The starting design is a 91-residue minibinder that lays three helices against a largely hydrophobic surface of its target, a plant O-methyltransferase dimerisation domain-containing protein from Pentapetalae. All structures and binding effects here come from computation, not experiment.

Target: MGSEVRASHELLQAQAHIWNHIFSFINSMSLKCAVQLGIPDVIQKHGQPITLSELVSALPISPTKAHFIPRLMRILVHSGFFAQESLSGGEQGYVLTDASALLLKDNPMSPRPFLLAMLNPILTDPWQYLTTWFQNDFPKIRRFMWCMG

Starting design: MSKKKKKVKDFFEELLETLELVKDLQLELADYYSGKKVRKKIEFIYDELKKYLKRILKGGDSDSVIKELSKALKEYLEDEDEEEEEEEDED

Predicted starting complex, target first:
């Protein structure tokens, strides 16, 4: 391979590395959402691959938001938490993977409580201030303004 | 040990080493952002996570311990969250 082709490949790898970091947040929040909605538990209860319409009907979501479920599931299938299998007649259904099976409410070995704890706003919100923390010495006792009073 | 098992084990060992550094930074940010009132809650979460990950690395014989750790964290978070409401700002 010529040096120009190698340099282009190395730049593409560097781009991918950056975008993997940027999208890690989205993947984590999508997984948290799926767990909070009970998606792994709904799929397990169904007992066979669940169609999109069956999944949407079983979830505790606003009917006006139902058309976003396929987008959420696409993220989670791409990141390996769910898979799709063909049903009789060619329709696709969702199934658990080993990873999402570990996140079932009734799994006593589950890291599910740790997922919910680590992604709780009490832990996640302070990270938004990492840059400010490095730049300043003043303590920030509350996130709202001082009141004159 | 197969190459695949060794790579997974190395991943969890590296995570455990990193976790202590992450805990220290998390506590600094939480003190800065929320004050020291949430420090004990965050310490409990990180300490239980460290125990959980160590037991996962040990494998099989610790199944009952892993169950107890997951249950304890779940109960701790539910008790704390149920009693707390958003604080009003003080003048």
């Amino acid at each position: 391979m010529g040096s120009e082709v190698r340099a282009s490949h190395e730049l593409l790898q560097a781009q991918a590395h950056i975008w993997n970091h940027i999208f890690s947040f989205i993947n984590s929040m999508s997984l948290k959402c799926a767990v909070q909605l009970g998606i792994p538990d709904v799929i397990q209860k169904h007992g066979q691959p669940i169609t999109l319409s069956e999944l949407v009907s079983a979830l505790p979501i606003s009917p006006t938001k139902a058309h976003f479920i396929p987008r959420l599931m696409r993220i989670l299938v791409h990141s390996g938490f769910f898979a799709q299998e063909s049903l009789s007649g060619g329709e696709q259904g969702y199934v658990l993977t080993d990873a999402s099976a570990l996140l079932l409410k009734d799994n006593p070995m589950s890291p599910r409580p740790f997922l919910l704890a680590m992604l709780n706003p009490i832990l996640t919100d302070p990270w938004q201030y990492l840059t400010t923390w490095f730049q300043n010495d003043f303590p920030k006792i509350r996130r709202f303004m001082w009141c004159m009073g | 040990m197969s190459k695949k098992k060794k790579k997974v084990k190395d991943f969890f060992e590296e995570l455990l080493e990193t976790l202590e550094l992450v805990k220290d930074l998390q506590l600094e940010l939480a003190d800065y952002y929320s004050g020291k009132k949430v420090r004990k809650k965050i310490e409990f979460i990180y300490d239980e996570l460290k125990k959980y990950l160590k037991r996962i690395l040990k494998g099989g014989d610790s199944d009952s311990v892993i169950k107890e750790l997951s249950k304890a964290l779940k109960e701790y978070l539910e008790d704390e969250d149920e009693e707390e409401e958003e604080e009003e700002d003080e003048d």

Residues numbered above 100 are the target's; the others are the binder's. Helix 1 lies along Pro126, Trp127, Tyr129, Leu130 and Trp133. Helix 2 covers Phe114, Met118, Ile122 and Leu123, and helix 3 reaches from the Pro108 loop to Ala117. Each variant is built on the reference, the best design so far, and compared with it.

L29E + D91H changes Leu29, which nestles among Pro126, Trp127, Leu130 and Trp133, and the terminal Asp91, which has no lasting contact. The predicted effect on binding is strongly negative. No reliable binding mode emerges, probably because burying a carboxylate among these nonpolar groups is costly.

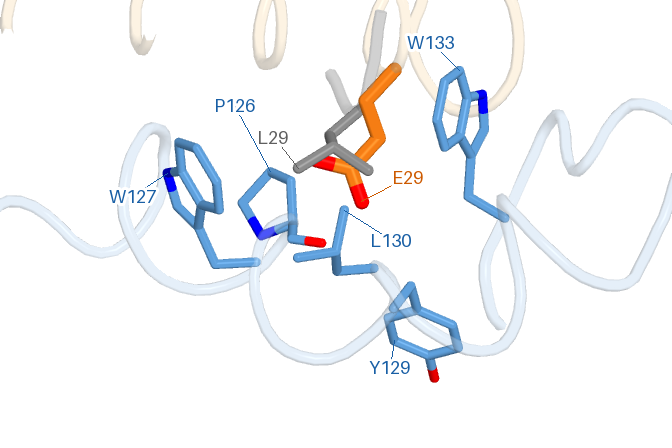
L29E overlaid on the reference pose near Pro126, Trp127, Leu130 and Trp133, with the old side chain gray, the new one orange and target residues blue. Only one of the repeated predictions is pictured each time, with dashes for its possible hydrogen bonds; the text goes by what most predictions agree on, which may be fewer bonds.

In Q26W + L73F, the outgoing Gln26 hydrogen-bonds to the Leu123 backbone and to Trp127, while Leu73 rests on Pro113 and Phe114. This variant is predicted to bind less tightly than the reference. Trp26 reaches Met118 and keeps the backbone bond but loses the one to Trp127, and Phe73 moves over to Leu116. The binder shifts, perhaps to accommodate the added bulk.

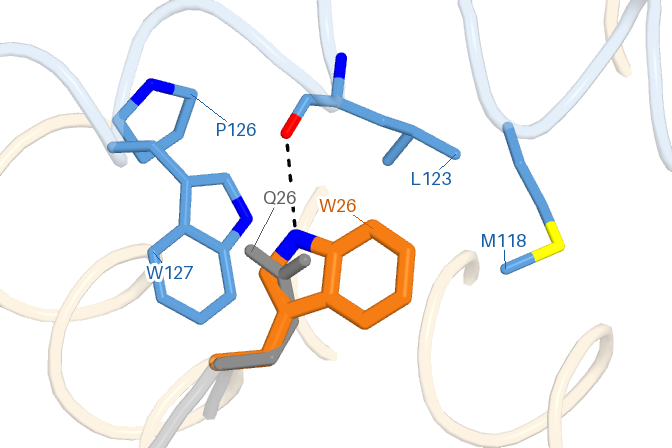
Q26W beside Met118, Leu123, Pro126 and Trp127.

L29E + V38F alters Leu29 again, along with Val38, which touches Ile122. In the model, the pair appears to compromise binding severely. The binder cannot be placed with confidence, and the recurring Glu29 is the likelier cause.

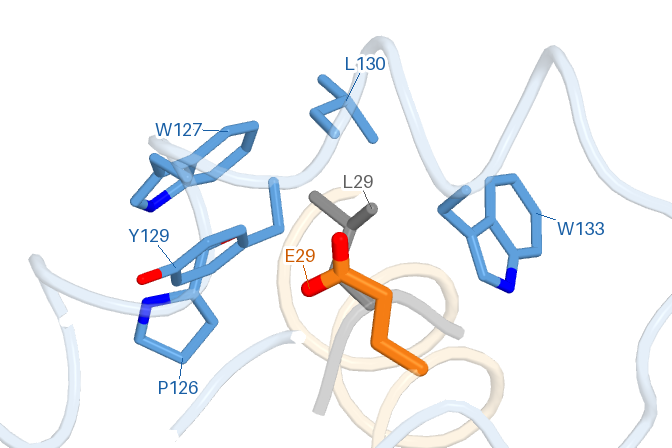
L29E among Pro126, Trp127, Tyr129, Leu130 and Trp133.

E28K + Y52K replaces Glu28, against Trp133, and Tyr52, which meets Pro111 and Phe114 and hydrogen-bonds to the Met109 backbone. The pair is worth a look, because it impairs predicted binding. Lys28 still touches Trp133, but Lys52 holds nothing steadily, suggesting that the tyrosine's ring and hydroxyl are missed.

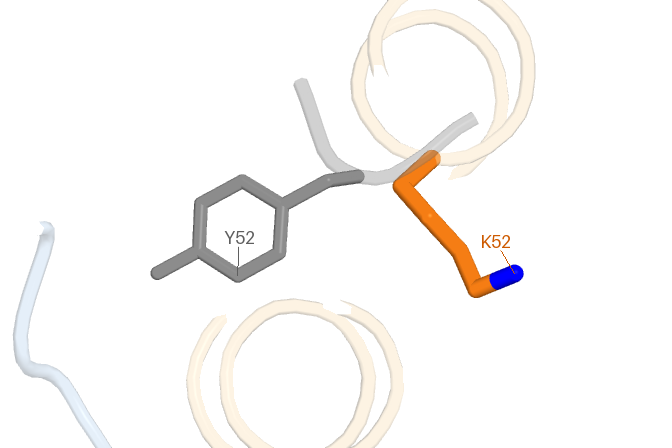
Y52K with the old binder overlaid on the new pose, and no target residue near enough to draw.

Y33F + L69K concerns Tyr33, against Asp125, Pro126 and Tyr129, and Leu69, which grazes Phe114. The modelled variant looks like a worse binder than the reference. The pose moves, Phe33 retains only Tyr129, and Lys69 finds no partner. The hydroxyl may suit the polar edge near Asp125, though a charge in place of Leu69 could also be responsible.

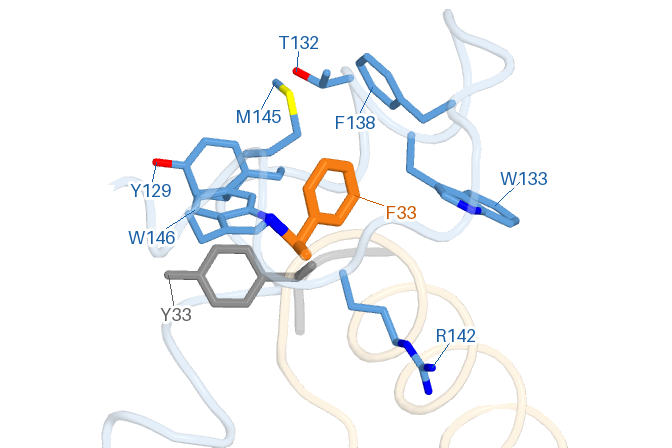
Y33F with Tyr129, Thr132, Trp133 and Phe138.

Y46L + L77G shrinks Tyr46, on Met118, and Leu77, on Ala117. Relative to the reference, computed binding deteriorates. Leu46 keeps Met118, but Gly77 loses contact and the binder repositions. Glycine plausibly costs both packing and helix stability.

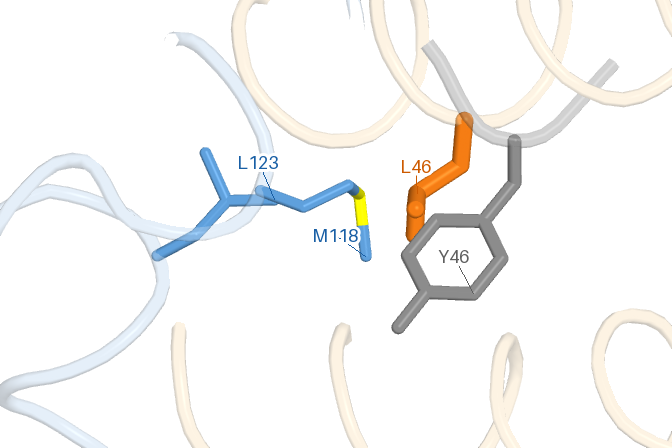
Y46L next to Met118 and Leu123.

Q26S + D89K changes the doubly hydrogen-bonded Gln26 and Asp89, which only brushes Arg142. The expected effect on binding is negative. In a shifted pose, Ser26 scarcely reaches Leu123 and Trp127, and Lys89 makes no steady contact. Serine is probably too short to supply glutamine's bonds.

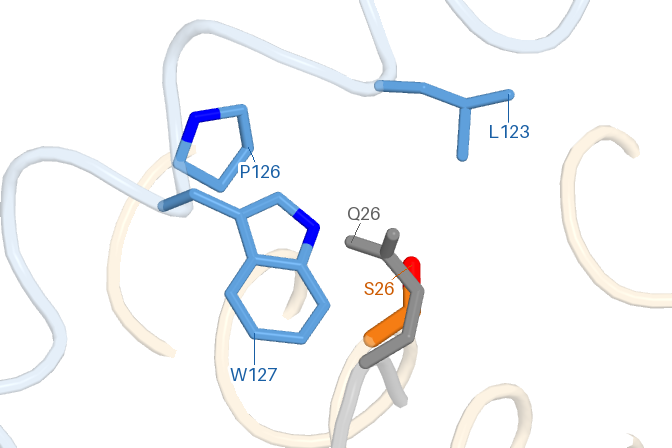
Q26S near Leu123, Pro126 and Trp127.

V22A + I66Q replaces Val22, on Trp127, and Ile66, on Met109. By prediction, this variant binds less tightly than the reference. Ala22 just grazes Trp127, while Gln66 trades Met109 for Pro108 and a hydrogen bond to the Ser110 backbone. The pose shifts and helix 1 sheds contacts, losses that the new bond apparently does not offset.

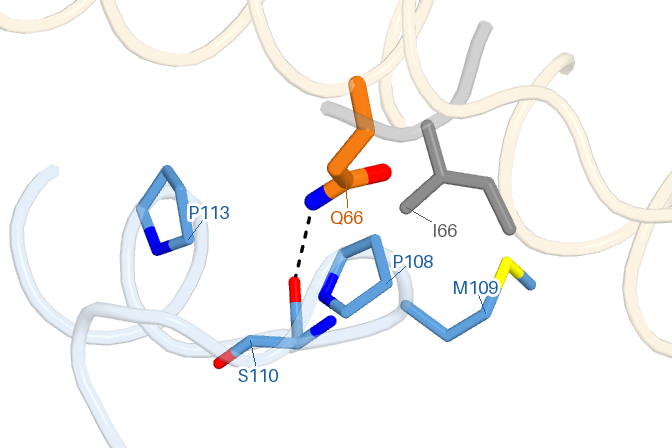
I66Q with Pro108, Met109, Ser110 and Pro113, the old binder overlaid on the new pose.

Q26S + Y33N shortens Gln26, at Leu123 and Trp127, and Tyr33, at Asp125, Pro126 and Tyr129. The combination appears to compromise predicted binding badly, leaving no dependable pose. Ser26 did less harm alongside D89K, so losing the ring at 33 likely compounds the damage.

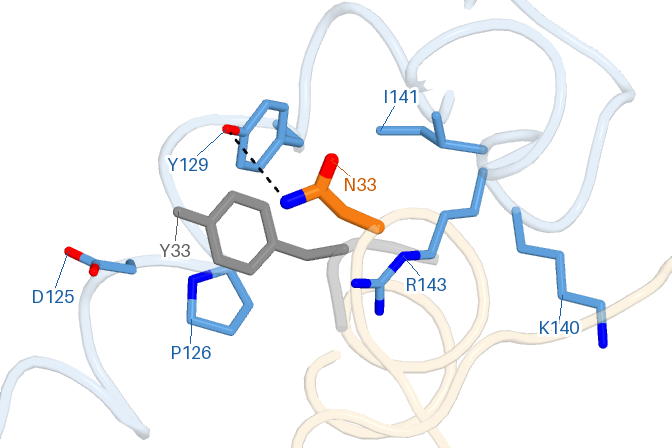
Y33N near Asp125, Pro126, Tyr129 and Lys140.

Y46D + L73S swaps Tyr46, on Met118, and Leu73, on Pro113 and Phe114, for small polar residues. It merits a look, because it greatly impairs modelled binding. No convincing complex forms, presumably because two helices lose hydrophobic contacts at once.

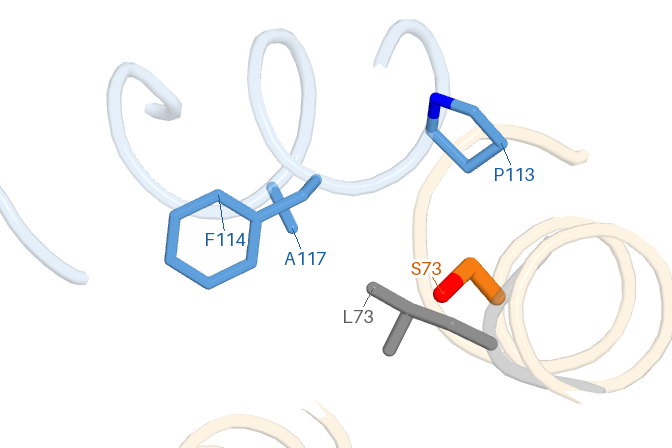
L73S facing Pro113, Phe114 and Ala117.

L29A + D91E trims Leu29, in its Trp127 and Trp133 pocket, and lengthens the unengaged Asp91. The variant looks like a far worse binder in the prediction, with no trustworthy placement. Since alanine fares like glutamate, the pocket seems to need filling as well as a nonpolar occupant.

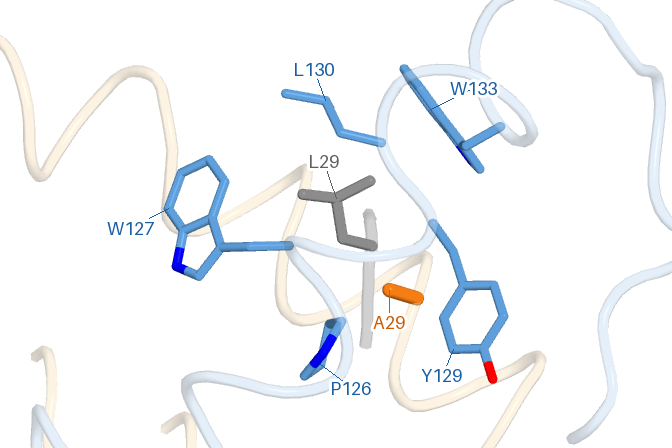
L29A among Pro126, Trp127, Leu130 and Trp133.

V22A + S70V changes Val22, on Trp127, and Ser70, which hydrogen-bonds to the Ser110 backbone. Relative to the reference, predicted binding improves. The pose adjusts, Ala22 still meets Trp127, and Val70 gives up the bond to sit against Pro108, Met109 and Pro113. That nonpolar cluster plausibly prefers valine, although neither mutation is tested alone. Both carry forward as the new reference.

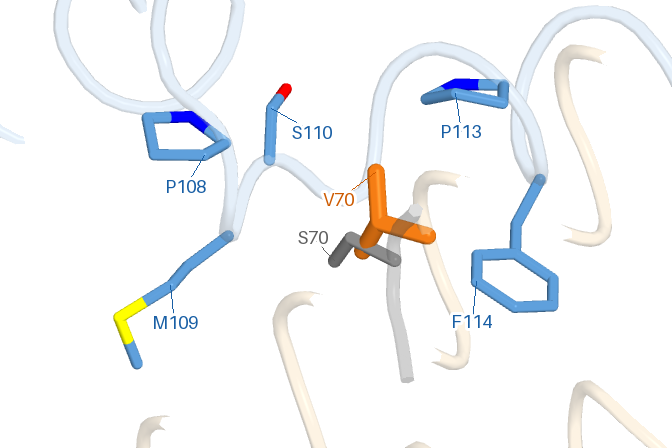
S70V with Pro108, Met109, Ser110 and Pro113.

Q26W + E28L replaces Gln26, still bonded to Leu123 and Trp127, and Glu28, which in this reference touches Trp133 and forms a salt bridge with Lys140. The computed effect on binding is negative. Trp26 again gains Met118 but drops the Trp127 bond, and Leu28 keeps Trp133 without the salt bridge. Extra hydrophobic surface seems a poor exchange for these polar links.

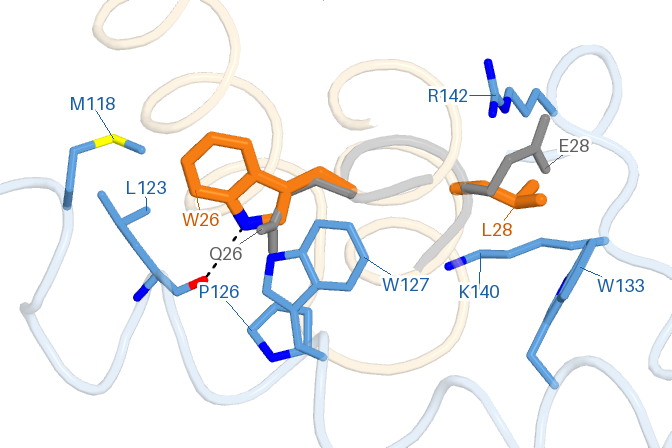
Q26W + E28L with Met118, Leu123, Trp127, Trp133 and Lys140.

K41Y + L73V alters Lys41, in marginal contact with Ile122, and Leu73, on Pro113 and Phe114. This variant is predicted to bind more tightly than the reference. Tyr41 covers Ile122 and Leu123, while Val73 keeps only Phe114. Elsewhere, Leu25 regains Leu130, and Tyr32 hydrogen-bonds to Asn136 and, backbone to backbone, to Ile141. A ring probably suits the two aliphatic residues better than lysine, though the mutations' shares cannot be separated. This becomes the reference.

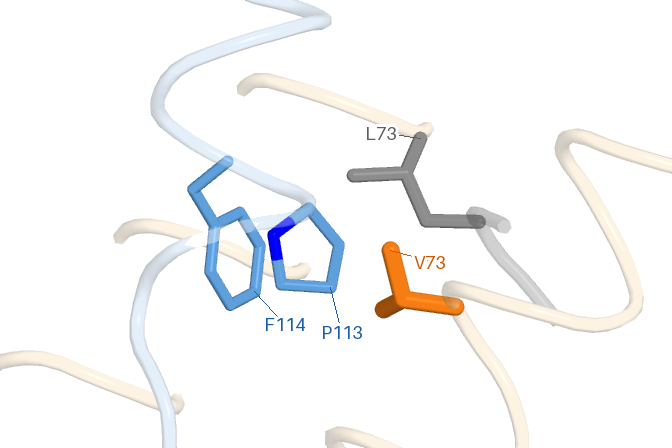
L73V beside Pro113 and Phe114.

I66K + A72V changes Ile66, on Met109, and Ala72, which has no regular target contact. In the calculation, it appears to compromise binding. Lys66 leaves Met109 for Pro113 and a hydrogen bond to the Lys105 backbone, and Val72 remains unengaged. The binder shifts and Tyr32 loses both new bonds, which may outweigh the one gained.

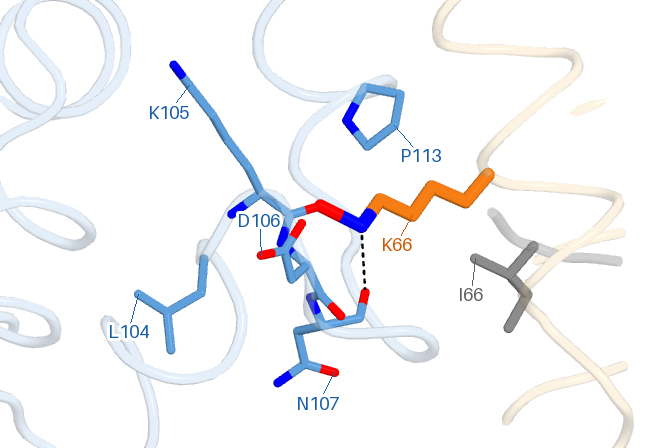
I66K with Lys105, Asn107 and Pro113, the old binder overlaid on the new pose.

E13R + Q26L replaces Glu13, clear of the target, and Gln26, with its bonds to Leu123 and Trp127. The pair deserves a look, because it sharply impairs predicted binding. Arg13 stays clear, and Leu26 touches Pro126 and Trp127 but can form neither bond. Leu25 also loses Leu130 and Trp133, and Tyr32 loses Asn136, suggesting that glutamine helps seat the whole helix.

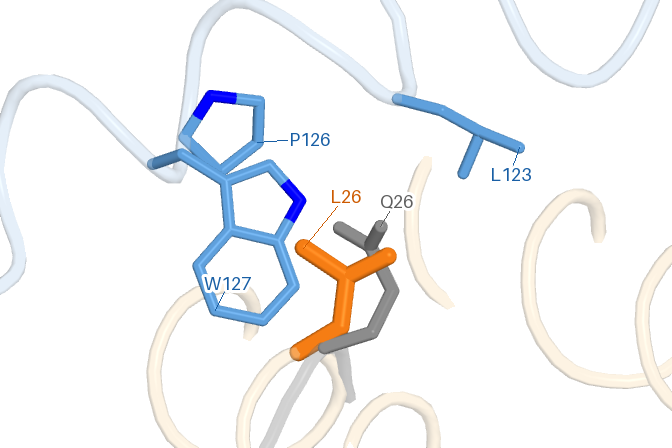
Q26L beside Leu123, Pro126 and Trp127.

Q26L + V38I pairs the same Gln26 mutation with a change at Val38, on Ile122. The modelled variant looks like a much worse binder than the reference. Ile38 hardly meets Ile122, and the same helix 1 contacts disappear, pointing again to Leu26.

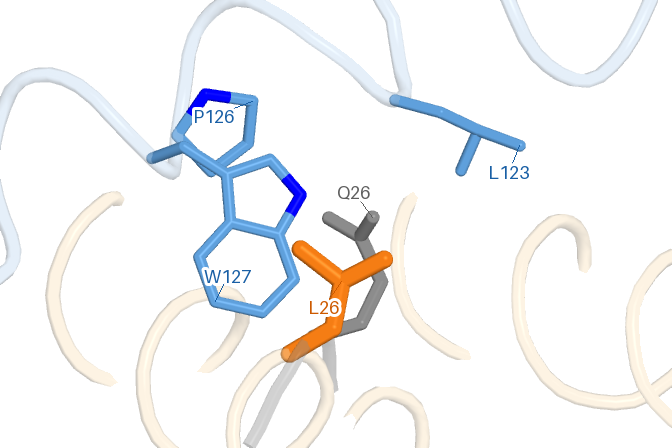
Q26L with Leu123, Pro126 and Trp127.

Q26L + I66K replaces the hydrogen-bonding Gln26 and Ile66, on Met109. Relative to the reference, expected binding deteriorates. Lys66 stays on Met109 this time, and the helix 1 losses recur. The contacts do not explain why the drop is smaller than in the other Leu26 variants.

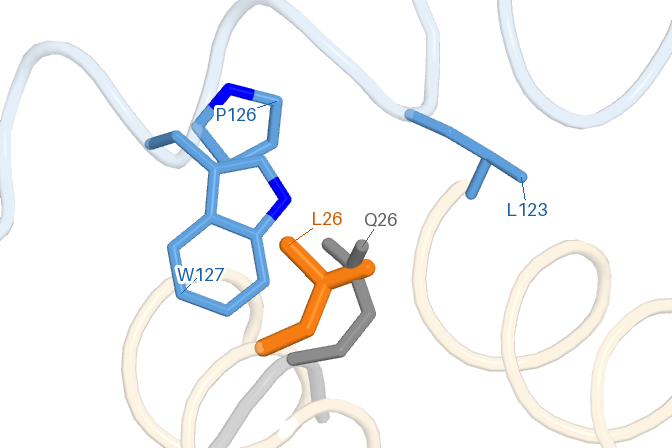
Q26L near Leu123, Pro126 and Trp127.

D63Y + V70G changes Asp63, on Met109, and Val70, against Pro108, Met109 and Pro113. The predicted effect on binding is strongly negative. Tyr63 moves to Pro108, Gly70 has no lasting contact, and the pose shifts. Emptying the space that valine filled is a likely cause, though Tyr63 may contribute.

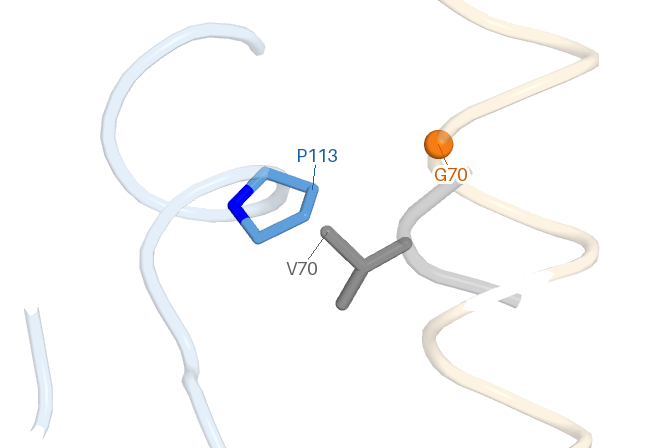
V70G near Pro113, with the old binder overlaid on the new pose.

The best design therefore carries V22A + K41Y + S70V + L73V. Its interface is confidently modelled, and it is predicted to bind far better than the start.

Final design: MSKKKKKVKDFFEELLETLELAKDLQLELADYYSGKKVRKYIEFIYDELKKYLKRILKGGDSDSVIKELVKAVKEYLEDEDEEEEEEEDED

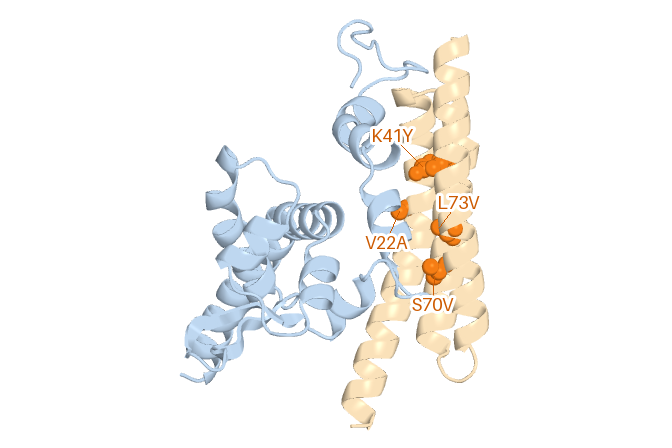
The final complex, with the target pale blue, the binder pale orange and side chains that differ from the start as orange spheres.

For this target, the predictions favor a hydrophobic face with a few well-placed polar groups. On helix 1, they favor leucine at 29 to fill the pocket by Trp127 and Trp133, and glutamine at 26 to hydrogen-bond with Leu123 and Trp127. Leu25, Tyr32 and Tyr33 extend that contact. On helix 2, they favor tyrosine at 41 over Ile122 and Leu123, a large hydrophobic side chain at 46 against Met118, and Tyr52 beside Pro111 and Phe114. On helix 3, they favor compact aliphatic residues: isoleucine at 66, valine at 70 and 73, and leucine at 77.

They disfavor charge or a cavity at 29, serine, leucine or tryptophan at 26, small polar residues at 33, 46 and 73, lysine at 52, glutamine or lysine at 66, and glycine at 70 or 77. Because every variant pairs two mutations, the inferences are firmest at 26 and 29, where different replacements with different partners all lower predicted binding.